# Reading the interface of a minibinder for a DUF2442 protein

The target is a DUF2442 domain-containing protein from the PVC group of bacteria, and the sequence used here may be one domain of it.

Target sequence: MNYDVVTVEHVDGLRLKLSFADGASGEVDFKPFIDKGGVFSVLLDVEQFKLYSIDPDWNTITWNDGELDIAPETLYFEATGAWPNKEQILNVAETPPEYGSSSSK

The binder is a 77-residue minibinder.

Starting sequence: GPELRLNILMPVNGRMVELFLESEEEAYNQFLSMPEEDAVEIARQFAARKLKPKSRKGIVLMLAIRAIRELRARRAQ

Folding the sequences together gives this model.
Amino acid sequence: MNYDVVTVEHVDGLRLKLSFADGASGEVDFKPFIDKGGVFSVLLDVEQFKLYSIDPDWNTITWNDGELDIAPETLYFEATGAWPNKEQILNVAETPPEYGSSSSK
Amino acid sequence: GPELRLNILMPVNGRMVELFLESEEEAYNQFLSMPEEDAVEIARQFAARKLKPKSRKGIVLMLAIRAIRELRARRAQ
């Protein structure tokens, strides 16, 4: 995807610098997302926040052994100010996904 | 039921949504409890990738599709 996260660099605090497969880049401040007191609040500890990785399934940032994810579209928008170009014409409920299942119920 | 332990922050139809998918049963029920257009948008974002079927996100996609079909069946009644 053109909005895949390619590189991640910790800047300071709860901020990361991101680059994307289309060549875009930007900084994202994660404090507004983390500060809401939900399950992401564990990342208020900068040492936990710095333990990010790139999830190979979505090519996005994940924490806590894949348990805390942010959608790549969110990161792209926050870093660049624009939504990524993508198609939204799939009718997913009328066509079962073919991800390793040869039969659906 | 089986654990997923997946929490996702994602955009859904102009809103930022936090999904708290601790188990398959909770994930399915959460998709059943939202407006159909939101569940469809979430499923579309997952389906944009080639997910491994046994991965957490692959399972979530399957559950979202099942929930969307149920929501459509209920609306047709």

The site centres on a target strand running from E67 to I70, where the binder's first strand pairs backbone to backbone. Around it lie aromatic target residues such as F40, W58 and W83, and acidic ones such as D55 and D69.

All structures and outcomes here come from computer prediction, and none is measured in an experiment. Each trial changes the reference, meaning the best design so far, which is initially the starting sequence. Changes always refer to the binder, and target residues are marked as such.

## Trial 1

What happens with M10F in the first strand, plus F46W and A47L in the second helix?

Result: The changes are predicted to impair binding and are dropped. Beforehand, M10 grazes target W58, A71 and T74, F46 rests against target W58, and A47 has no lasting contact. The variant cannot be placed reliably on the target. Added bulk may crowd the interface, but no single change can be blamed.

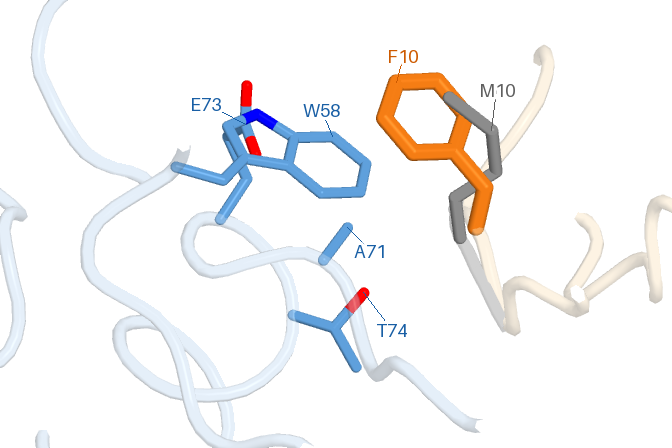
M10F is shown near target W58, A71, E73 and T74, with the old side chain gray, the new one orange and target residues blue. Dashes in these pictures mark polar contacts in a single prediction; the text goes by what most predictions agree on, which may be fewer bonds.

## Trial 2

What does F20N, in the second strand, do?

Result: It is predicted to improve binding and becomes the reference. F20 lies against target V39, which the smaller, polar asparagine only brushes. The binder repositions, and its E18 gains contact with target F40. Removing the ring may let the binder settle more favorably.

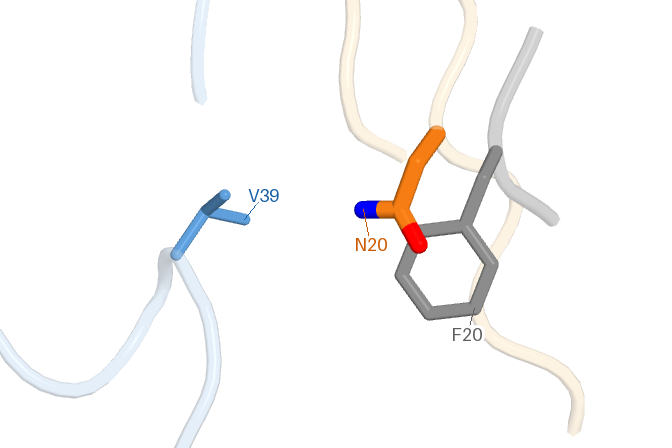
F20N is shown beside target V39.

## Trial 3

How does the design respond to P11R in the first strand, R49H in the second helix and K50G in the following loop?

Result: It ranks far higher, and all three changes carry forward. P11 touches only target W83. R11 lies along target T74, F77 and W83, makes a backbone hydrogen bond to T74 and forms a salt bridge with E78. Unlike proline, arginine has a backbone NH to donate, and its long chain can cover aromatic rings while presenting a charge.

H49 gives up the salt bridge from R49 to target D4, keeps the contacts with M1 and W58, and adds Y3 and P72. Position 50 stays out of contact. Both new sets of contacts plausibly help, though their shares are unknown.

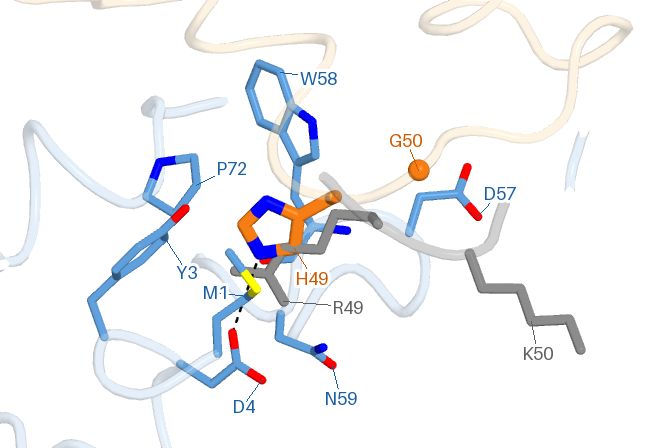
R49H and K50G are shown with target M1, Y3, D4, D57, W58, N59 and P72.

## Trial 4

What is the effect of N20S in the second strand?

Result: The change is predicted to be neutral, and N20 stays. Serine loses the faint touch on target V39, while binder I8 picks up target A71. This suggests that the benefit in trial 2 comes from removing phenylalanine more than from anything specific to asparagine.

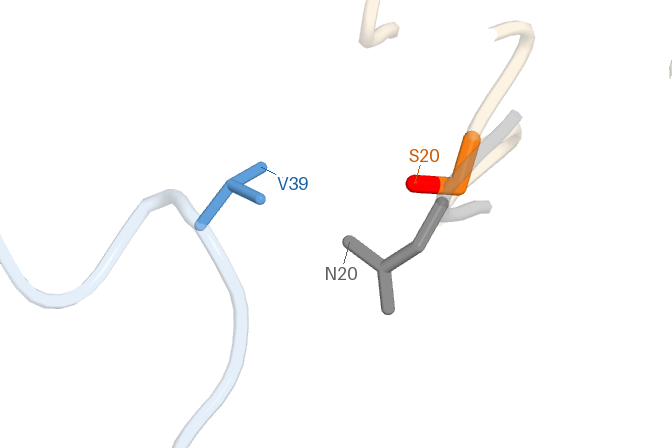
N20S is shown next to target V39.

## Trial 5

What follows from N7M in the first strand, L21A in the second strand and A39V in the second helix?

Result: The combination is predicted to be beneficial and becomes the reference. Like N7, M7 touches target V39, F40 and L68 and pairs through its backbone with E67 and D69, although an additional hydrogen bond to the E67 backbone disappears. Methionine may suit this nonpolar patch better.

Positions 21 and 39 make no lasting target contact but could act through the fold, so the credit remains shared. Elsewhere, binder H49 gains a hydrogen bond to target Y3, and binder R44 loses its salt bridge to target E73.

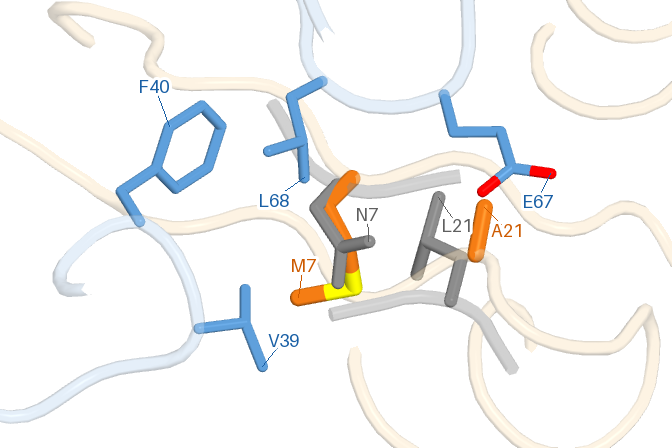
N7M and L21A are shown with target V39, F40, E67 and L68.

## Trial 6

How do M7N and R11P in the first strand fare alongside H49K in the second helix?

Result: They are predicted to impair binding severely and are discarded. N7 keeps the strand pairing but loses target F40. P11 retains only target W83, giving up T74, F77 and the E78 salt bridge. K49 gains a salt bridge to target D4 but loses P72 and the hydrogen bonds to Y3 and E73. The losses fit the earlier trials, without showing which matters most.

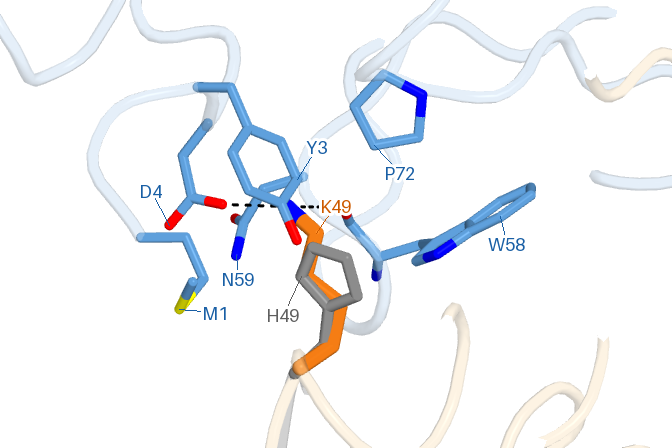
H49K is shown with target M1, Y3, D4, W58, N59 and P72, with the old binder laid onto the new pose.

## Trial 7

What comes of I8K and R11F in the first strand, with G50L in the loop after the second helix?

Result: The design ranks far lower and is set aside. No dependable complex emerges, so only the old contacts can guide us. Lysine puts a charge where I8 meets target W58 and D69, and phenylalanine cannot reproduce the salt bridge from R11 to target E78. Leucine may also strain a loop that glycine accommodates.

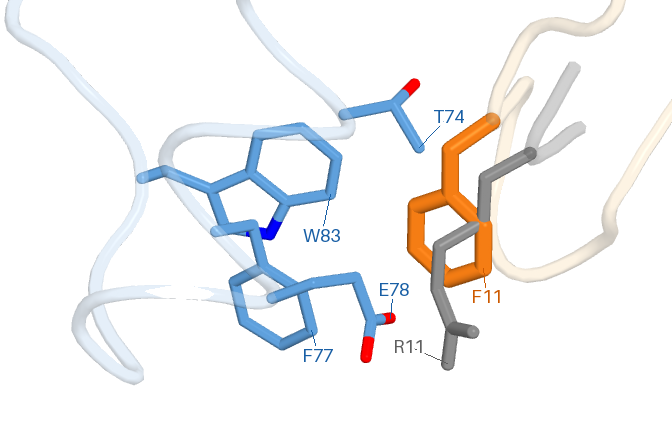
R11F is shown with target T74, F77, E78 and W83.

## Trial 8

How does the second helix take E41Q, Q45L and A47L?

Result: The set is predicted to be deleterious, so the reference stands. Position 41 loses its light touch on target W83, L45 meets target E73 and W83 just as Q45 does, and position 47 remains out of contact. Elsewhere, binder H49 loses its hydrogen bond to target Y3, and binder L51 leaves target D57. The cost may therefore be indirect.

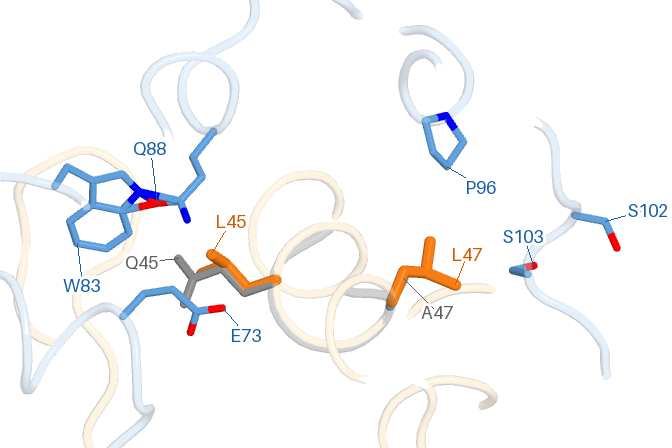
Q45L and A47L are shown with target E73, W83, Q88, P96, S102 and S103, with the old binder superimposed on the new pose.

## Trial 9

Where does a design with I8F and R11L in the first strand and H49R in the second helix rank?

Result: It ranks far lower and is not kept. F8 extends the contacts of I8 to target I70 and A71. L11 preserves the backbone hydrogen bond and nonpolar contacts of R11, but not the salt bridge to target E78. R49 trades the hydrogen bonds to target Y3 and E73 for a D4 salt bridge and a bond to the W58 backbone. Touching more residues apparently does not make up for the particular polar contacts lost.

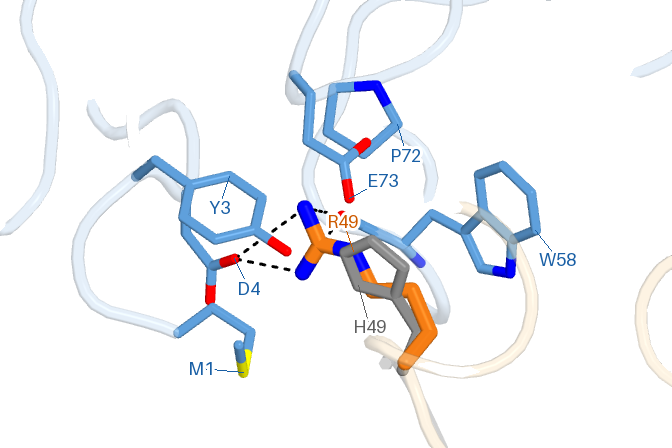
H49R is shown with target M1, Y3, D4, W58, P72 and E73.

## Trial 10

What about L6Y in the first strand, with E41R and H49E in the second helix?

Result: A large loss of binding is predicted, and the changes are dropped. The new complex is too uncertain to read. In the reference, L6 only skims target G66, E67 and D69, and E41 skims target W83, whereas H49 is closely engaged. Glutamate at 49 could be repelled by target E73, but it is not tested alone.

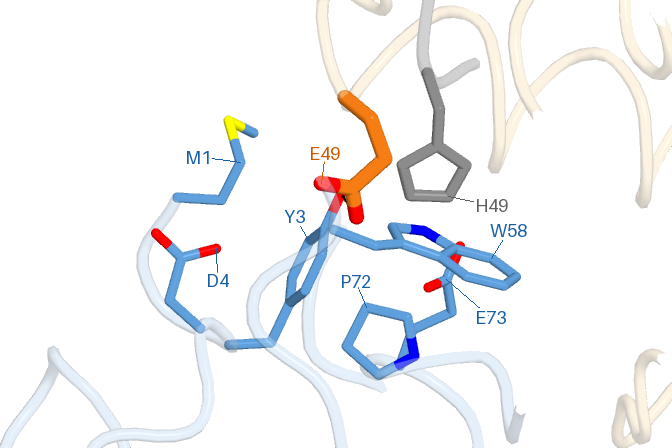
H49E is shown with target M1, Y3, D4, W58, P72 and E73.

## Trial 11

How do R5H before the first strand, Q45K in the second helix and K57M in the third helix affect the design?

Result: Together they are predicted to be strongly deleterious, and none is kept. The binder finds no reliable placement. In the reference, R5 forms a salt bridge with target E67, K57 pairs with target D55 and D69, and Q45 touches target E73 and W83. Removing positive charge opposite the acidic strands is a plausible cause.

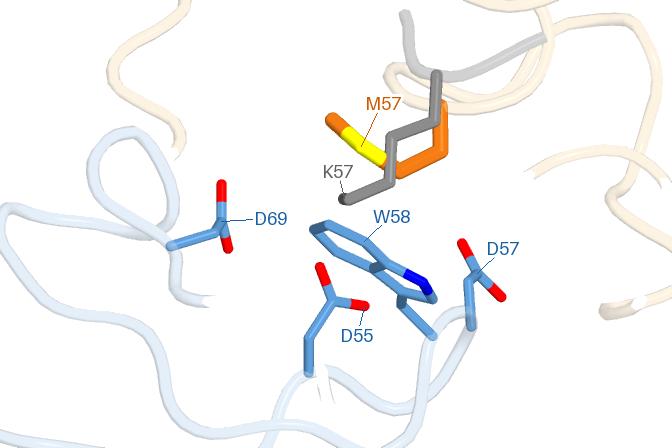
K57M is shown with target D55, D57, W58 and D69.

## Trial 12

What is the outcome of L9K and M10I in the first strand, with A47Y in the second helix?

Result: The design ranks lower, leaving the reference in place. K9 keeps the strand pairing and the contacts with target F40 and I70, and adds a hydrogen bond to the F33 backbone. I10 still touches target A71, and Y47 newly reaches target L90, P96 and Y99. However, binder Q45 and H49 lose interactions with target E73. That loss, or a charge in the nonpolar surroundings of position 9, may outweigh the gains.

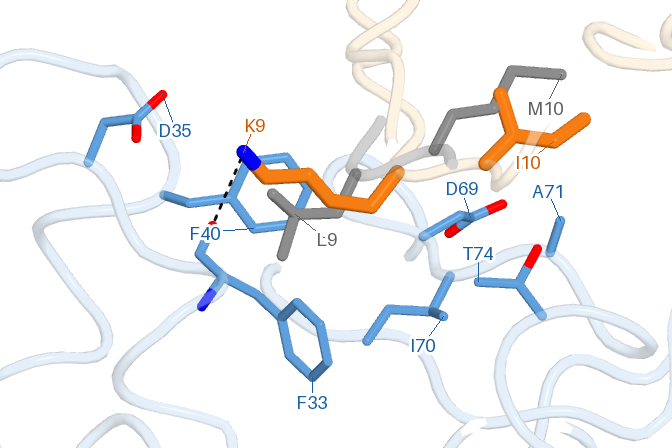
L9K and M10I are shown with target F33, D35, F40, D69, I70, A71 and T74.

## Trial 13

What do R11I in the first strand and Q45M and A48V in the second helix bring?

Result: They are predicted to impair binding greatly and go no further. I11 keeps target T74, F77 and W83 but loses the E78 salt bridge. M45 loses target W83, and V48 settles against target M1, one of several residues that A48 grazes. The parallel with trial 9 suggests that the charge at 11 matters, though both trials include other changes.

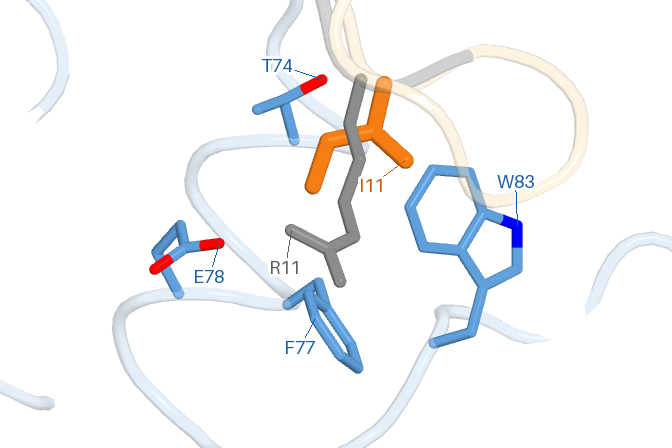
R11I is shown with target T74, F77, E78 and W83.

## Trial 14

What does H49D, in the second helix, do on its own?

Result: The design ranks far lower, so H49 stays. Histidine nestles against target Y3, W58 and P72 and hydrogen bonds to Y3 and E73, whereas aspartate touches only target M1. The binder moves, and its M7 loses backbone pairing with target E67. This single change shows that position 49 matters to the prediction, probably because a short acid fits poorly among rings and beside E73.

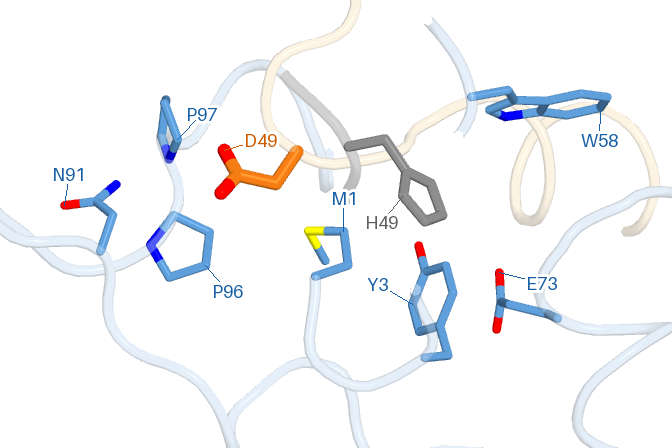
H49D is shown with target M1, Y3, W58, E73, N91, P96 and P97.

## Trial 15

How do R5M before the first strand, I8V within it and Q45L in the second helix compare with the reference?

Result: They are predicted to be deleterious and are not adopted. M5 still touches target E67 but cannot form the salt bridge. V8 keeps target W58 and D69 and adds A71, while L45 adds target K86 to its contacts. As in trial 8, which also includes Q45L, binder H49 loses its hydrogen bond to target Y3. Either missing polar contact could contribute.

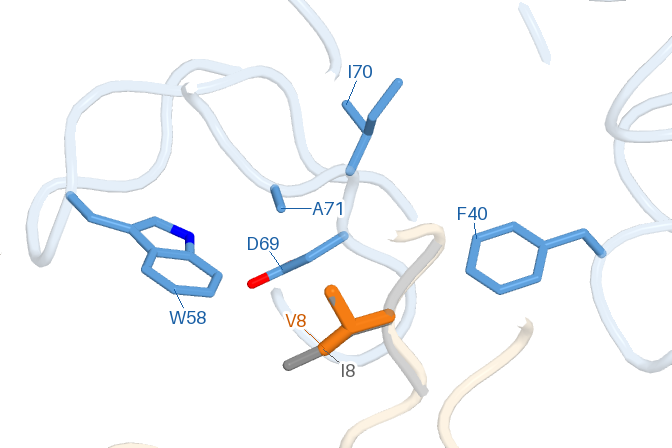
I8V is shown with target F40, W58, D69, I70 and A71.

## Trial 16

What happens with L6F in the first strand, F46I in the second helix and R56Q in the third?

Result: The design ranks far lower and is discarded. F6 remains peripheral, skimming target E67, and I46 still meets target W58, though without an aromatic ring. Q56 loses the hydrogen bond from R56 to the target G66 backbone. Binder I8, Q45 and H49 also lose contacts, so the damage cannot be traced to one change.

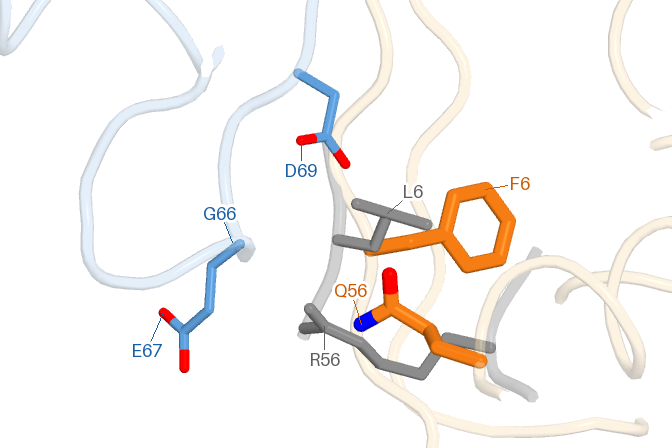
R56Q and L6F are shown with target G66, E67 and D69.

## Trial 17

What is the effect of I8A alone, in the first strand?

Result: It is predicted to impair binding sharply, and I8 is retained. Isoleucine sits against target W58 and D69, while alanine loses W58 and only brushes F40 and D69. The contacts of binder H49 with target Y3 and binder L51 with target D57 also suffer. Isoleucine probably fills space beside the tryptophan, and its branched shape favors a strand.

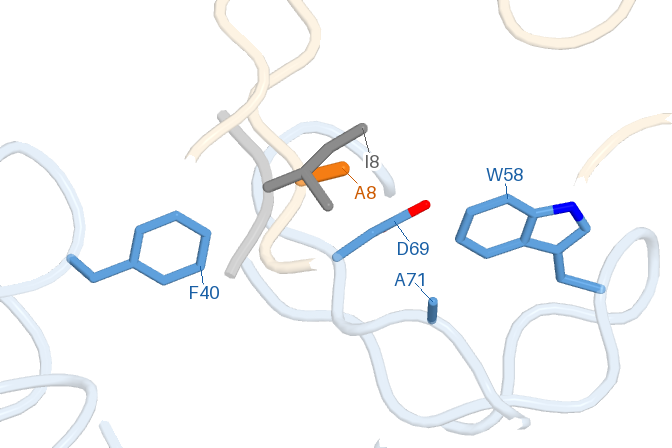
I8A is shown with target F40, W58, D69 and A71.

## Trial 18

How does the design take L6M in the first strand, with G50I and L51A in the loop after the second helix?

Result: The changes are predicted to be deleterious, and the reference holds. M6 loses the faint contacts of L6, position 50 stays clear of the target, and A51 no longer reaches target D57. The binder changes position, its R11 parting from target E78 and its H49 from target Y3. The altered loop may be disturbing these anchors indirectly.

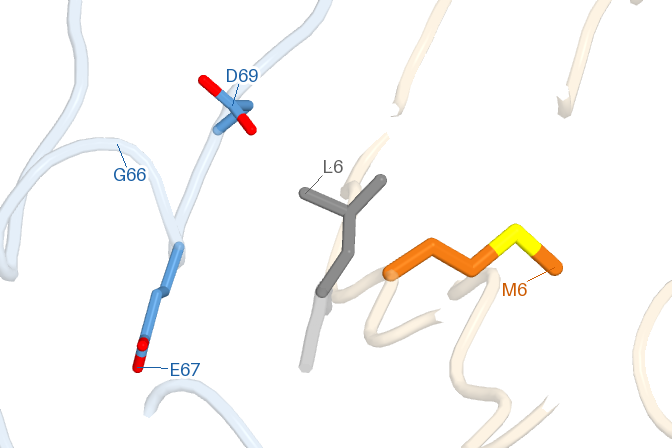
L6M is shown with target G66, E67 and D69.

## Trial 19

What follows from E18I in the second strand, A48H in the second helix and G50Y in the next loop?

Result: The design ranks far lower and is dropped. I18 touches target F40 as E18 does, H48 rests against target M1, and Y50 finds no lasting partner. The binder sits differently, with M7 losing target F40 and H49 losing target Y3. Bulk on either side of H49 may displace it, though the changes are not separated.

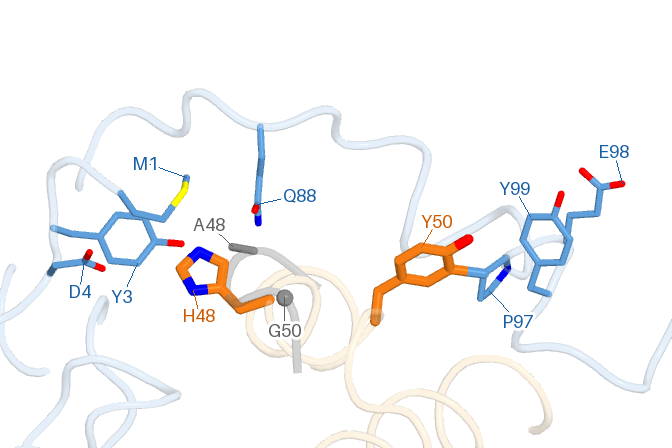
A48H and G50Y are shown with target M1, Y3, D4, Q88, P97, E98 and Y99, with the old binder overlaid on the new pose.

## The best design and what the target wants

The best design comes from trial 5 and carries N7M, P11R, F20N, L21A, A39V, R49H and K50G. It ranks far higher than the start, and its interface is predicted with confidence.

Final sequence: GPELRLMILMRVNGRMVELNAESEEEAYNQFLSMPEEDVVEIARQFAAHGLKPKSRKGIVLMLAIRAIRELRARRAQ

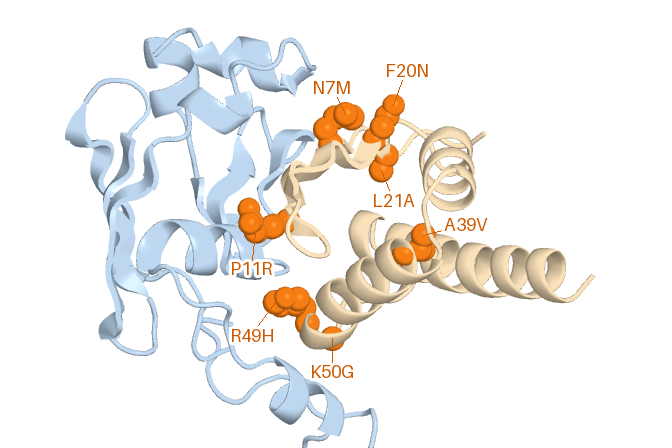
The final complex is shown with the target pale blue, the binder pale orange and the side chains that differ from the start as orange spheres.

The predictions favor a binder strand paired with the target backbone at E67, D69 and A71, carrying nonpolar side chains: M7 against target V39, F40 and L68, I8 against W58, and L9 against F40 and I70. At the strand's end, they favor R11, which combines contact with target F77 and W83 with a salt bridge to E78. From the second helix, they favor H49, whose ring meets target Y3, W58 and P72 while hydrogen bonding to Y3 and E73.

Around this core, the preferred design keeps binder R5 and K57 opposite target acids, R56 at the target G66 backbone, F46 against target W58 and Q45 beside target E73 and W83. Position 20 does better small and polar than as phenylalanine.

The clearest things to avoid, each tested alone, are alanine at 8 and aspartate at 49. Grouped changes also argue, less firmly, against removing the positive charges at 5, 11, 56 and 57, or adding bulk at 47, 48 and 50. Throughout, the predictions favor preserving the central contacts over collecting new ones at the edges.